# Fitting a nanobody to the loops of zebrafish Lrrc39

How does a binder grip a surface that water already solvates well? This site on zebrafish leucine-rich repeat-containing protein 39 (Lrrc39) is built from loops that mix carboxylates, basic side chains and a few exposed hydrophobic groups. Covering a polar group costs it water, so a binder has to offer a suitable partner in return.

Target sequence: MTGVTVCCGTVNSIKALWETRIKKTKDDLKKEKEQKDRRAVGRLTGAWEDRIILAKLKEKIVTEEGRVILRIEKEEWKTLPPALVQLSQIQEWQLHRIGLQRIPRFISSFQSLIVLDLSRNSVTEIPKEIGKLTRLRELLLSYNRVSYVPEELGCCENLEKLELAMNRDLDELPTQLSNLKKLSHLDLSMNQFTTIPDCVVNLPSLEWLDMGSNILETLPDNIHRMEKLHTLWLPRNELEYLPDNISRMKSLDTLVLSKNKLRDIPPLMEGMSNLRFVNFRDNPLTYDVTLPDLNEDVEEEENDREMFGREFMNFYIQEARKRGSQNFTSVLNVMLEGVSETA

Starting nanobody: EVQVVESGGGLVQPGGSLRLSCAASGFTFSRYSYAMAWYRQAPGNQHERVAIITSGGSTNYPDSVKGRFTISRDNAKNTGYLQMNSLKSEDTAVYYCAARYWGEGYRPEYDYWGQGTQVTVSS

Backbone model:
Amino acid sequence: MTGVTVCCGTVNSIKALWETRIKKTKDDLKKEKEQKDRRAVGRLTGAWEDRIILAKLKEKIVTEEGRVILRIEKEEWKTLPPALVQLSQIQEWQLHRIGLQRIPRFISSFQSLIVLDLSRNSVTEIPKEIGKLTRLRELLLSYNRVSYVPEELGCCENLEKLELAMNRDLDELPTQLSNLKKLSHLDLSMNQFTTIPDCVVNLPSLEWLDMGSNILETLPDNIHRMEKLHTLWLPRNELEYLPDNISRMKSLDTLVLSKNKLRDIPPLMEGMSNLRFVNFRDNPLTYDVTLPDLNEDVEEEENDREMFGREFMNFYIQEARKRGSQNFTSVLNVMLEGVSETA
Amino acid sequence: EVQVVESGGGLVQPGGSLRLSCAASGFTFSRYSYAMAWYRQAPGNQHERVAIITSGGSTNYPDSVKGRFTISRDNAKNTGYLQMNSLKSEDTAVYYCAARYWGEGYRPEYDYWGQGTQVTVSS
């Protein structure tokens, strides 16, 4: 849809008067149909609308620290006009809460684009043309309606940050995502993933992963292949156990597992020397364990210790080992006492 | 008030098949994102998720039933299904349908469970 009612399309509340004037202009143009010797006026009117649209877009351009940024907020733009390609030097799109429904195919014209931030819109689809943006470092599409990620995203060889949180129908990723050699930050929270996809496990540079508020029941046994992963957010899933290989994640600093279905903690996690923050709150752990040294006068420090969770984890593992040994001894005694009296 | 109701359970011989149905009411599948799952519980055991289908149509199964059970749904009928083939005595349990949908927010809001339907695999 070109040429436009676009001039009429997005008029903000402070521009309600413009909507009225545009309607009147349309009415005047109908009356001027009888002045057909002014067909150049009709074409000039279309060119004038393009100039008006382009002027509005130019007002949205800011320069910060040497970057040319298109910034639009709190203004309805369900689609972006093709005239935008005349500004292809833009290095960042920061388009928030504008009701955007589509990333235009002409996105491929923006070869200087480093940051594409379309958070909190209504985008349903990432076009395959995204793969032409080889300078792109950040793609931010959290709080949208994306249900499919094209394999061509794997061509964005400089991509460092991908955010797809709260795309509520998103449940899989293309295998080609593992081609993103520089991807270090991936947010897939608040979606419908039932597993951590193999392509995510195979990302060679990933340092930060959030898959909280998904429907994960298990973690892959090969999770330790994520050698650079420092932070793993997995709260509010349905995890029932952790694979033993999680203890081999030697770079892991932060592990959040709150609000899952975990019954036990793998004992080898006691040896994870880089693990500073671990959270097991709100899991149905088999043993009830209370840290012996709680002091209410230092509640904020104790909350930090509980939030960090390493002391709790280690104490739980020791208690589980102790109680498990007692159970084994009791079972052995009962087996032996099947011949004599006491356990 | 969202409700899910299971049906299709019964007695079957080992190696046989059953198809369970899960009828949902009180919400419109096409209006919201949702996942539908089947759980089972044998006496003395915890609930085990045996199948899930997401709003995007992805499915997942534990190894104990993979290849034998198939979850599906018919959005026009607001109904989910669990096709159970090659049944074993270990599959004897009460089977529960659960639905979870995302309302306006960015977190899972609701789990809705049926009353369960008994499946007995016995010669």

All structures were computed, and each swap was judged from a predicted interface rather than measured. Numbering runs sequentially along each chain, without an antibody scheme.

In the starting model, the binder's CDR1 and CDR2 hydrogen-bonded to target Asp169, Asp171 and Gln192. Binder Trp102 lay against target Gln192 and Ile215, while binder Arg49 and Arg100 paired with target Glu238. Each trial was made on the best design so far, called the baseline.

## 1. Position 33

Swapping serine 33 to asparagine in CDR1 gave a far poorer predicted binder. The serine had hydrogen-bonded to target Asp169, but the variant could not be placed reliably. A larger amide may not have fitted where the small hydroxyl sat.

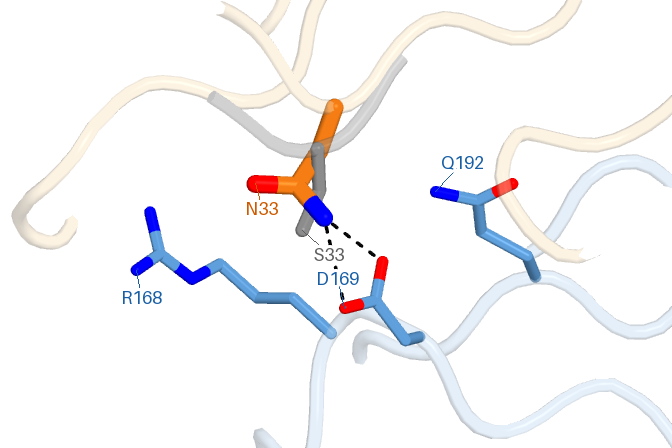
Serine 33 to asparagine near target Arg168, Asp169 and Gln192, with the old side chain gray, the new one orange and target residues blue. Throughout, dashed lines are the polar contacts of just the one model drawn; a bond that most other predictions lack is treated as absent in the text.

## 2. Position 58

Changing serine 58 to lysine in CDR2 was expected to enhance affinity slightly. The serine's hydrogen bonds to target Asp171 disappeared, but the lysine still rested against that residue and formed a salt bridge with its neighbour Glu172. Binder Ile52 also lost contact with target Thr194, so the small gain probably reflected a trade. Lys58 entered the baseline.

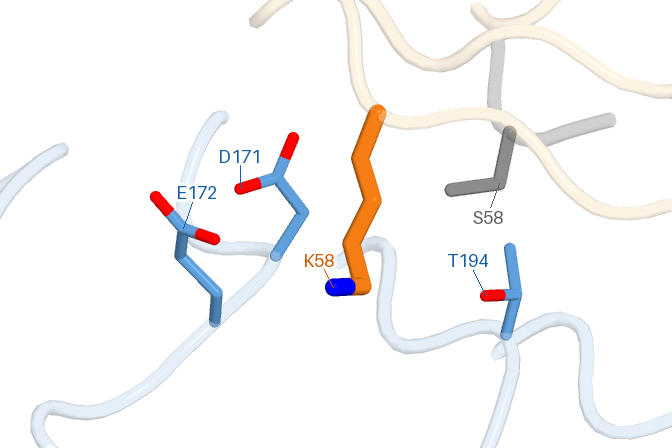
Serine 58 to lysine beside target Asp171, Glu172 and Thr194.

## 3. Position 107

The CDR3 swap of arginine 107 to tyrosine left the score essentially unchanged. Where arginine had grazed target Met190, the ring settled against Met190, Ser213 and Arg236. Other contacts came and went, including the loss of binder Gly103's backbone hydrogen bond to target Arg168, so gains and losses may have cancelled. Arg107 stayed.

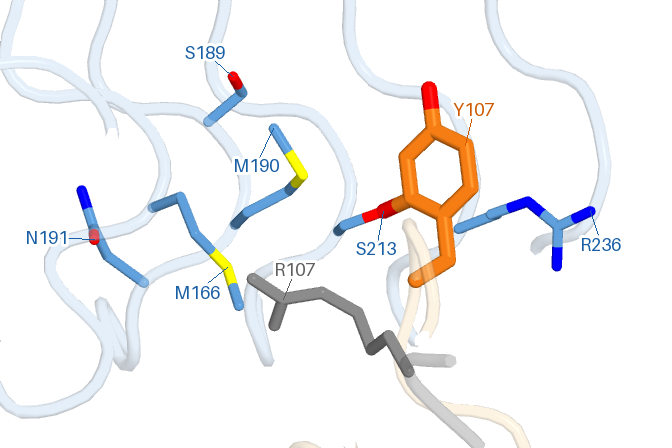
Arginine 107 to tyrosine, with target residues including Met190, Ser213 and Arg236.

## 4. Positions 58 and 103

Returning lysine 58 to serine while changing glycine 103 to serine was slightly inferior by the score. Binder Ser58 recovered its hydrogen bonds to target Asp171 at the expense of the Glu172 salt bridge. In CDR3, Ser103 lacked glycine's backbone bond to target Arg168, and the nanobody moved on the site. Losing the lysine could alone have explained the decline, and the baseline stood.

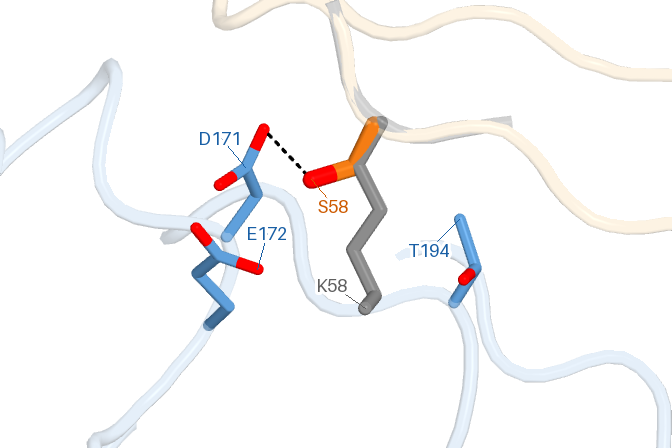
Lysine 58 to serine near target Asp171, Glu172 and Thr194.

## 5. Positions 58 and 98

Lysine 58 to serine, paired with alanine 98 to valine, was expected to reduce affinity and was not kept. The bridge to target Glu172 again vanished. Binder residue 98, at the base of CDR3, had no consistent target contact in either form, so direct contacts did not explain any added cost of valine.

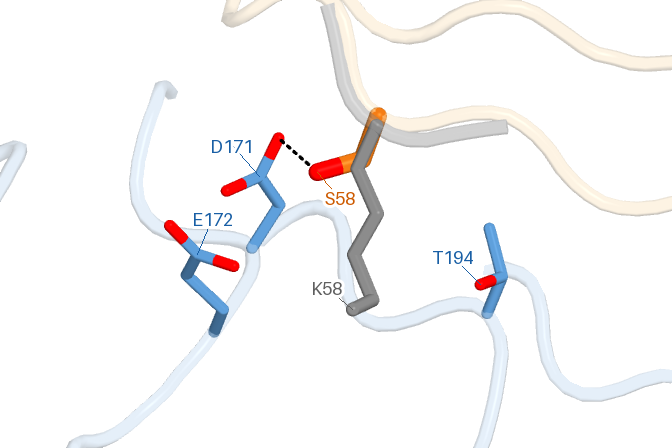
The swap of lysine 58 to serine, with target Asp171, Glu172 and Thr194.

## 6. Positions 58 and 106

Combining lysine 58 to serine with tyrosine 106 to phenylalanine made a slightly poorer predicted binder. Neither ring at CDR3 position 106 engaged the target steadily, although the binding orientation changed. The missing bridge to target Glu172 was again a plausible cause, and the baseline kept Lys58.

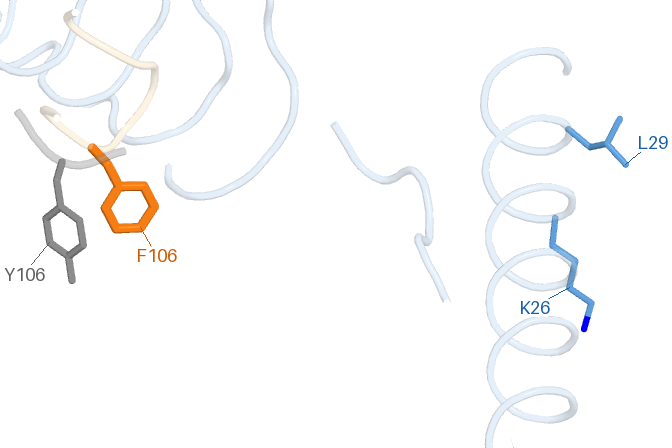
Tyrosine 106 to phenylalanine, drawn with target Lys26 and Leu29.

## 7. Positions 62 and 106

Proline 62 to lysine, together with tyrosine 106 to glycine, produced a better predicted binder. The framework proline had made no lasting contact, whereas lysine formed salt bridges with target Glu217 and Glu240. Binder Gly106 only brushed target Met166 and Met190. Nearby, binder Trp102 gained a hydrogen bond to the target's Asn191 backbone, while binder Gly103 lost its bond to target Arg168.

Charge pairing was an appealing explanation, but removing the ring might also have helped CDR3 settle, and the trial did not separate them. Both swaps joined Lys58 in the baseline.

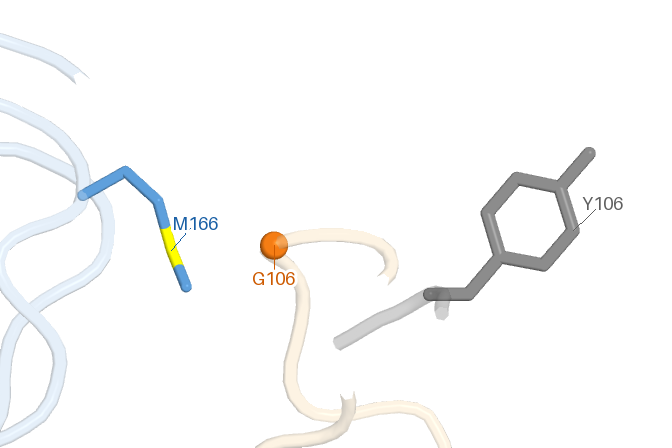
Tyrosine 106 to glycine near target Met166, with the old binder overlaid on the new pose.

## 8. Positions 100, 102 and 107

Arginine 100 to tyrosine, tryptophan 102 to serine and arginine 107 to valine were together inferior by the score. Binder Tyr100 touched target Ile215 and Glu238 but could not replace the salt bridge to Glu238. The tryptophan had spanned target Arg168, Asn191, Gln192 and Ile215, a surface that serine hardly reached.

Binder Val107 removed a positive charge near target Arg236 and met target Trp18, while binder Tyr39 and Arg49 lost their polar links to target Glu238. Reduced packing and an unpartnered carboxylate may both have hurt. None of these swaps was retained.

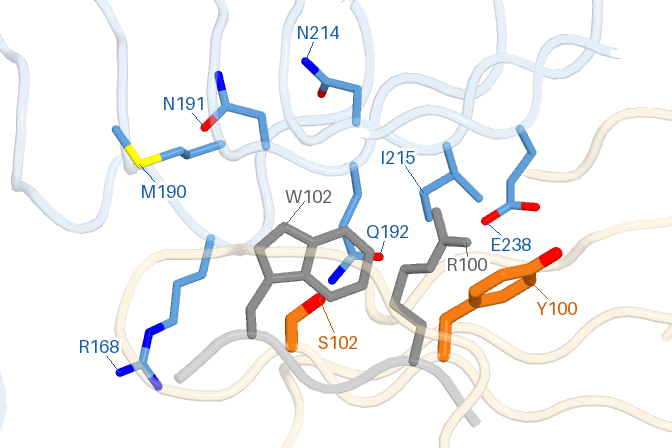
Tryptophan 102 to serine and arginine 100 to tyrosine, with target residues including Arg168, Gln192, Ile215 and Glu238.

## 9. Positions 31 and 100

Changing arginine 31 to aspartate and arginine 100 to valine was expected to reduce affinity greatly. No trustworthy arrangement of the complex emerged. Binder Arg31 had lacked a regular partner, while Arg100 had paired with target Glu238. Making the binder more negative probably suited this acidic site poorly, though neither swap could be blamed alone. Both were dropped.

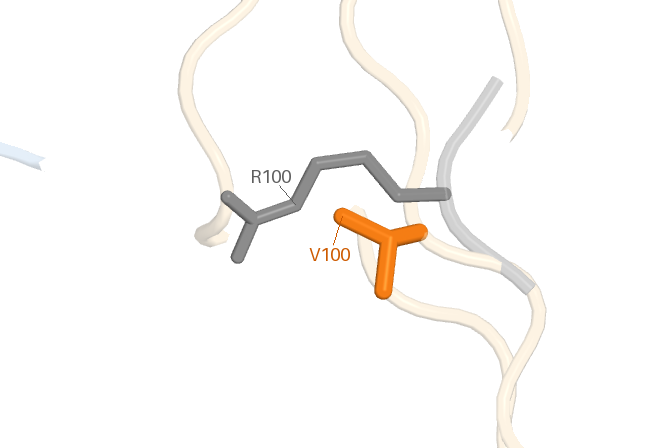
Arginine 100 to valine, with the old binder overlaid on the new pose and no target residue close enough to draw.

## 10. Positions 58, 62 and 106

Lysine 58 to serine, lysine 62 to alanine and glycine 106 to tyrosine yielded a poorer predicted binder, leaving the baseline intact. Serine no longer reached target Glu172, and alanine could not bridge target Glu217 and Glu240. The tyrosine lay against target Met190 and hydrogen-bonded to Ser213, but these contacts apparently did not compensate.

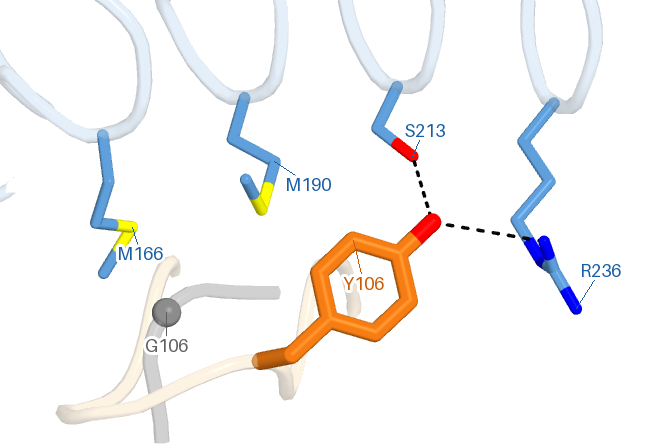
Glycine 106 to tyrosine among target Met166, Met190, Ser213 and Arg236.

## 11. Positions 58, 62 and 106 again

The related set of lysine 58 to threonine, lysine 62 to proline and glycine 106 to tyrosine was also inferior by the score and was discarded. Threonine hydrogen-bonded to target Asp171 much as serine had. The bridges to target Glu217 and Glu240 disappeared, as did that between binder Arg100 and target Glu238, again suggesting a cost to leaving carboxylates unpaired.

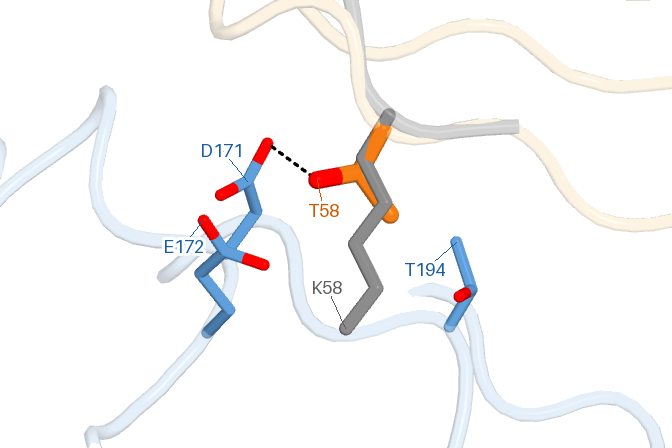
Lysine 58 to threonine beside target Asp171, Glu172 and Thr194.

## 12. Positions 56, 58, 62 and 106

Glycine 56 to lysine, combined with lysine 58 to serine, lysine 62 to proline and glycine 106 to tyrosine, was slightly superior by the score and became the baseline. In CDR2, Gly56 had only skimmed target Asp171. Lysine there bridged target Asp171 and Glu172, lay along Ser147 and Asp169, and hydrogen-bonded to the Ser147 backbone. Binder Ser58 bonded to target Asp171, while the bridges from position 62 were lost.

The other three swaps restored starting residues, so this design differed from the start only by Lys56. That single lysine therefore outdid the earlier gains combined, perhaps because it reached the acidic cluster while leaving Ser58 available for hydrogen bonding.

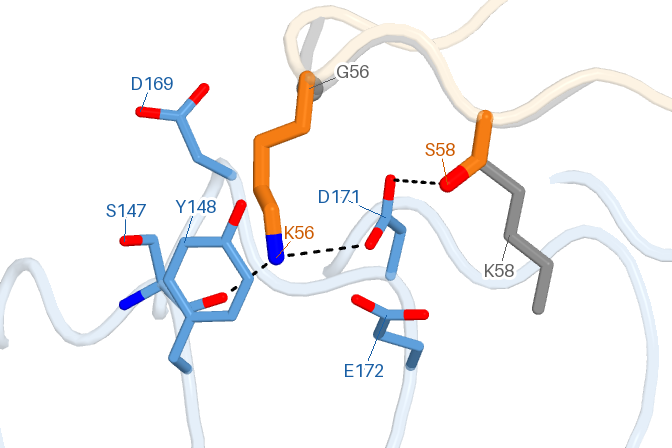
Glycine 56 to lysine and lysine 58 to serine near target Ser147, Asp169, Asp171 and Glu172, with the old binder overlaid on the new pose.

## 13. Positions 56 and 110

Reverting lysine 56 to glycine alongside tyrosine 110 to phenylalanine gave a far poorer predicted binder. The bridges to target Asp171 and Glu172 and the bond to Ser147 vanished, and the nanobody repositioned. Neither ring at binder position 110 held a target contact. Losing the lysine was the likelier cause, although an indirect effect of phenylalanine remained possible. The baseline kept Lys56.

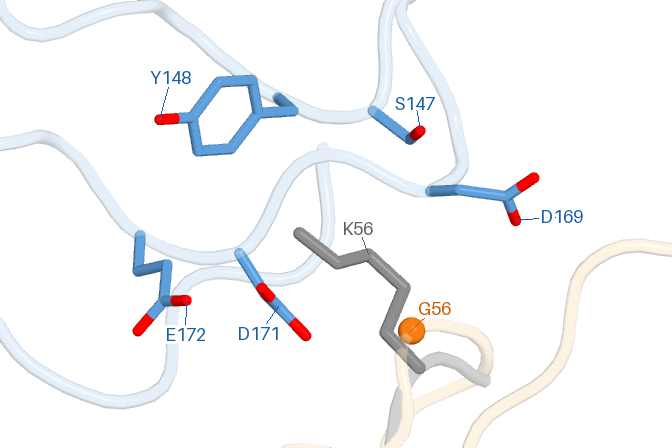
Lysine 56 to glycine, with target Ser147, Tyr148, Asp169, Asp171 and Glu172.

## 14. Positions 32, 105 and 106

Tyrosine 32 to glycine, glycine 105 to tyrosine and tyrosine 106 to glycine were together expected to enhance affinity slightly, and all were kept. Neither binder Gly32 nor Tyr105 engaged the target consistently, and Gly106 merely grazed target Met166. The docking geometry changed, and binder Asp111 no longer sat close to target Glu238. That may have eased repulsion, but the swapped residues' own contacts did not explain the gain.

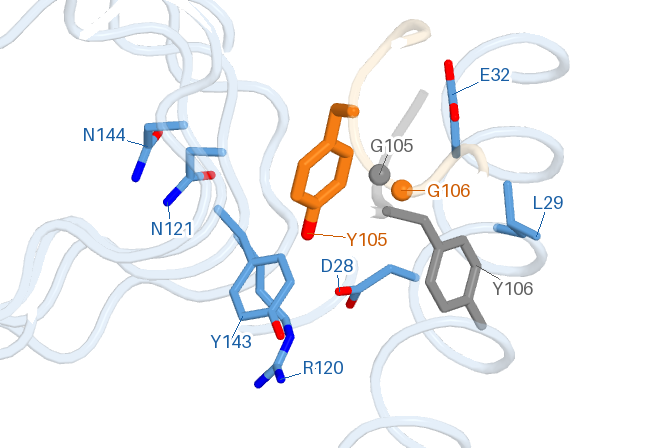
Tyrosine 106 to glycine and glycine 105 to tyrosine, with target residues including Leu29, Arg120 and Tyr143, and the old binder overlaid on the new pose.

## What this target wants from a binder

The best design came from trial 14 and carried Gly32, Lys56, Tyr105 and Gly106. It was a far better predicted binder than the start, with an interface modelled at moderate confidence.

Final nanobody: EVQVVESGGGLVQPGGSLRLSCAASGFTFSRGSYAMAWYRQAPGNQHERVAIITSKGSTNYPDSVKGRFTISRDNAKNTGYLQMNSLKSEDTAVYYCAARYWGEYGRPEYDYWGQGTQVTVSS

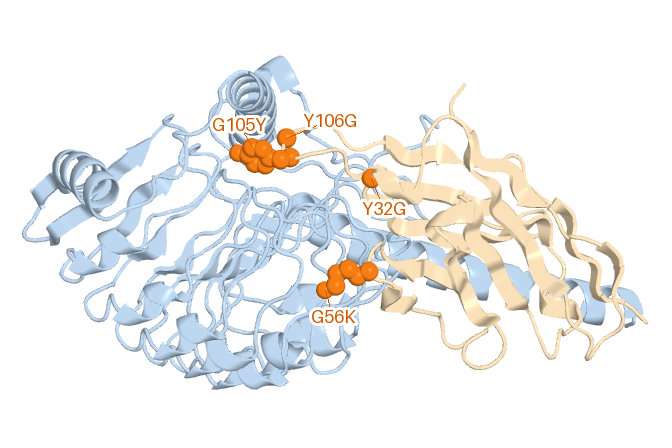
The whole final complex, with the target pale blue, the binder pale orange and side chains that differ from the start as orange spheres.

The predictions favored a long, positive side chain beside target Asp171 and Glu172, with lysine doing more at binder position 56 than at 58. Around it, the binder's small hydroxyl residues Ser33, Thr54, Ser55 and Ser58 hydrogen-bonded to the patch formed by target Asp169, Asp171 and Gln192. Binder Trp102 and Ile52 supplied bulky packing around target Ile215, while framework Tyr39 and Arg49 served the second acidic patch, target Glu217 and Glu238. Binder Lys62 also reached that region, but was never tested alone or with Lys56.

The predictions argued against asparagine at binder position 33 and against combinations that removed Trp102 or stripped positive charge facing the carboxylates. Extra aromatic contact from positions 106 and 107 brought no evident benefit. Overall, they favored keeping the small hydrogen-bond donors and the central tryptophan, and adding positive charge where it could reach clustered acids.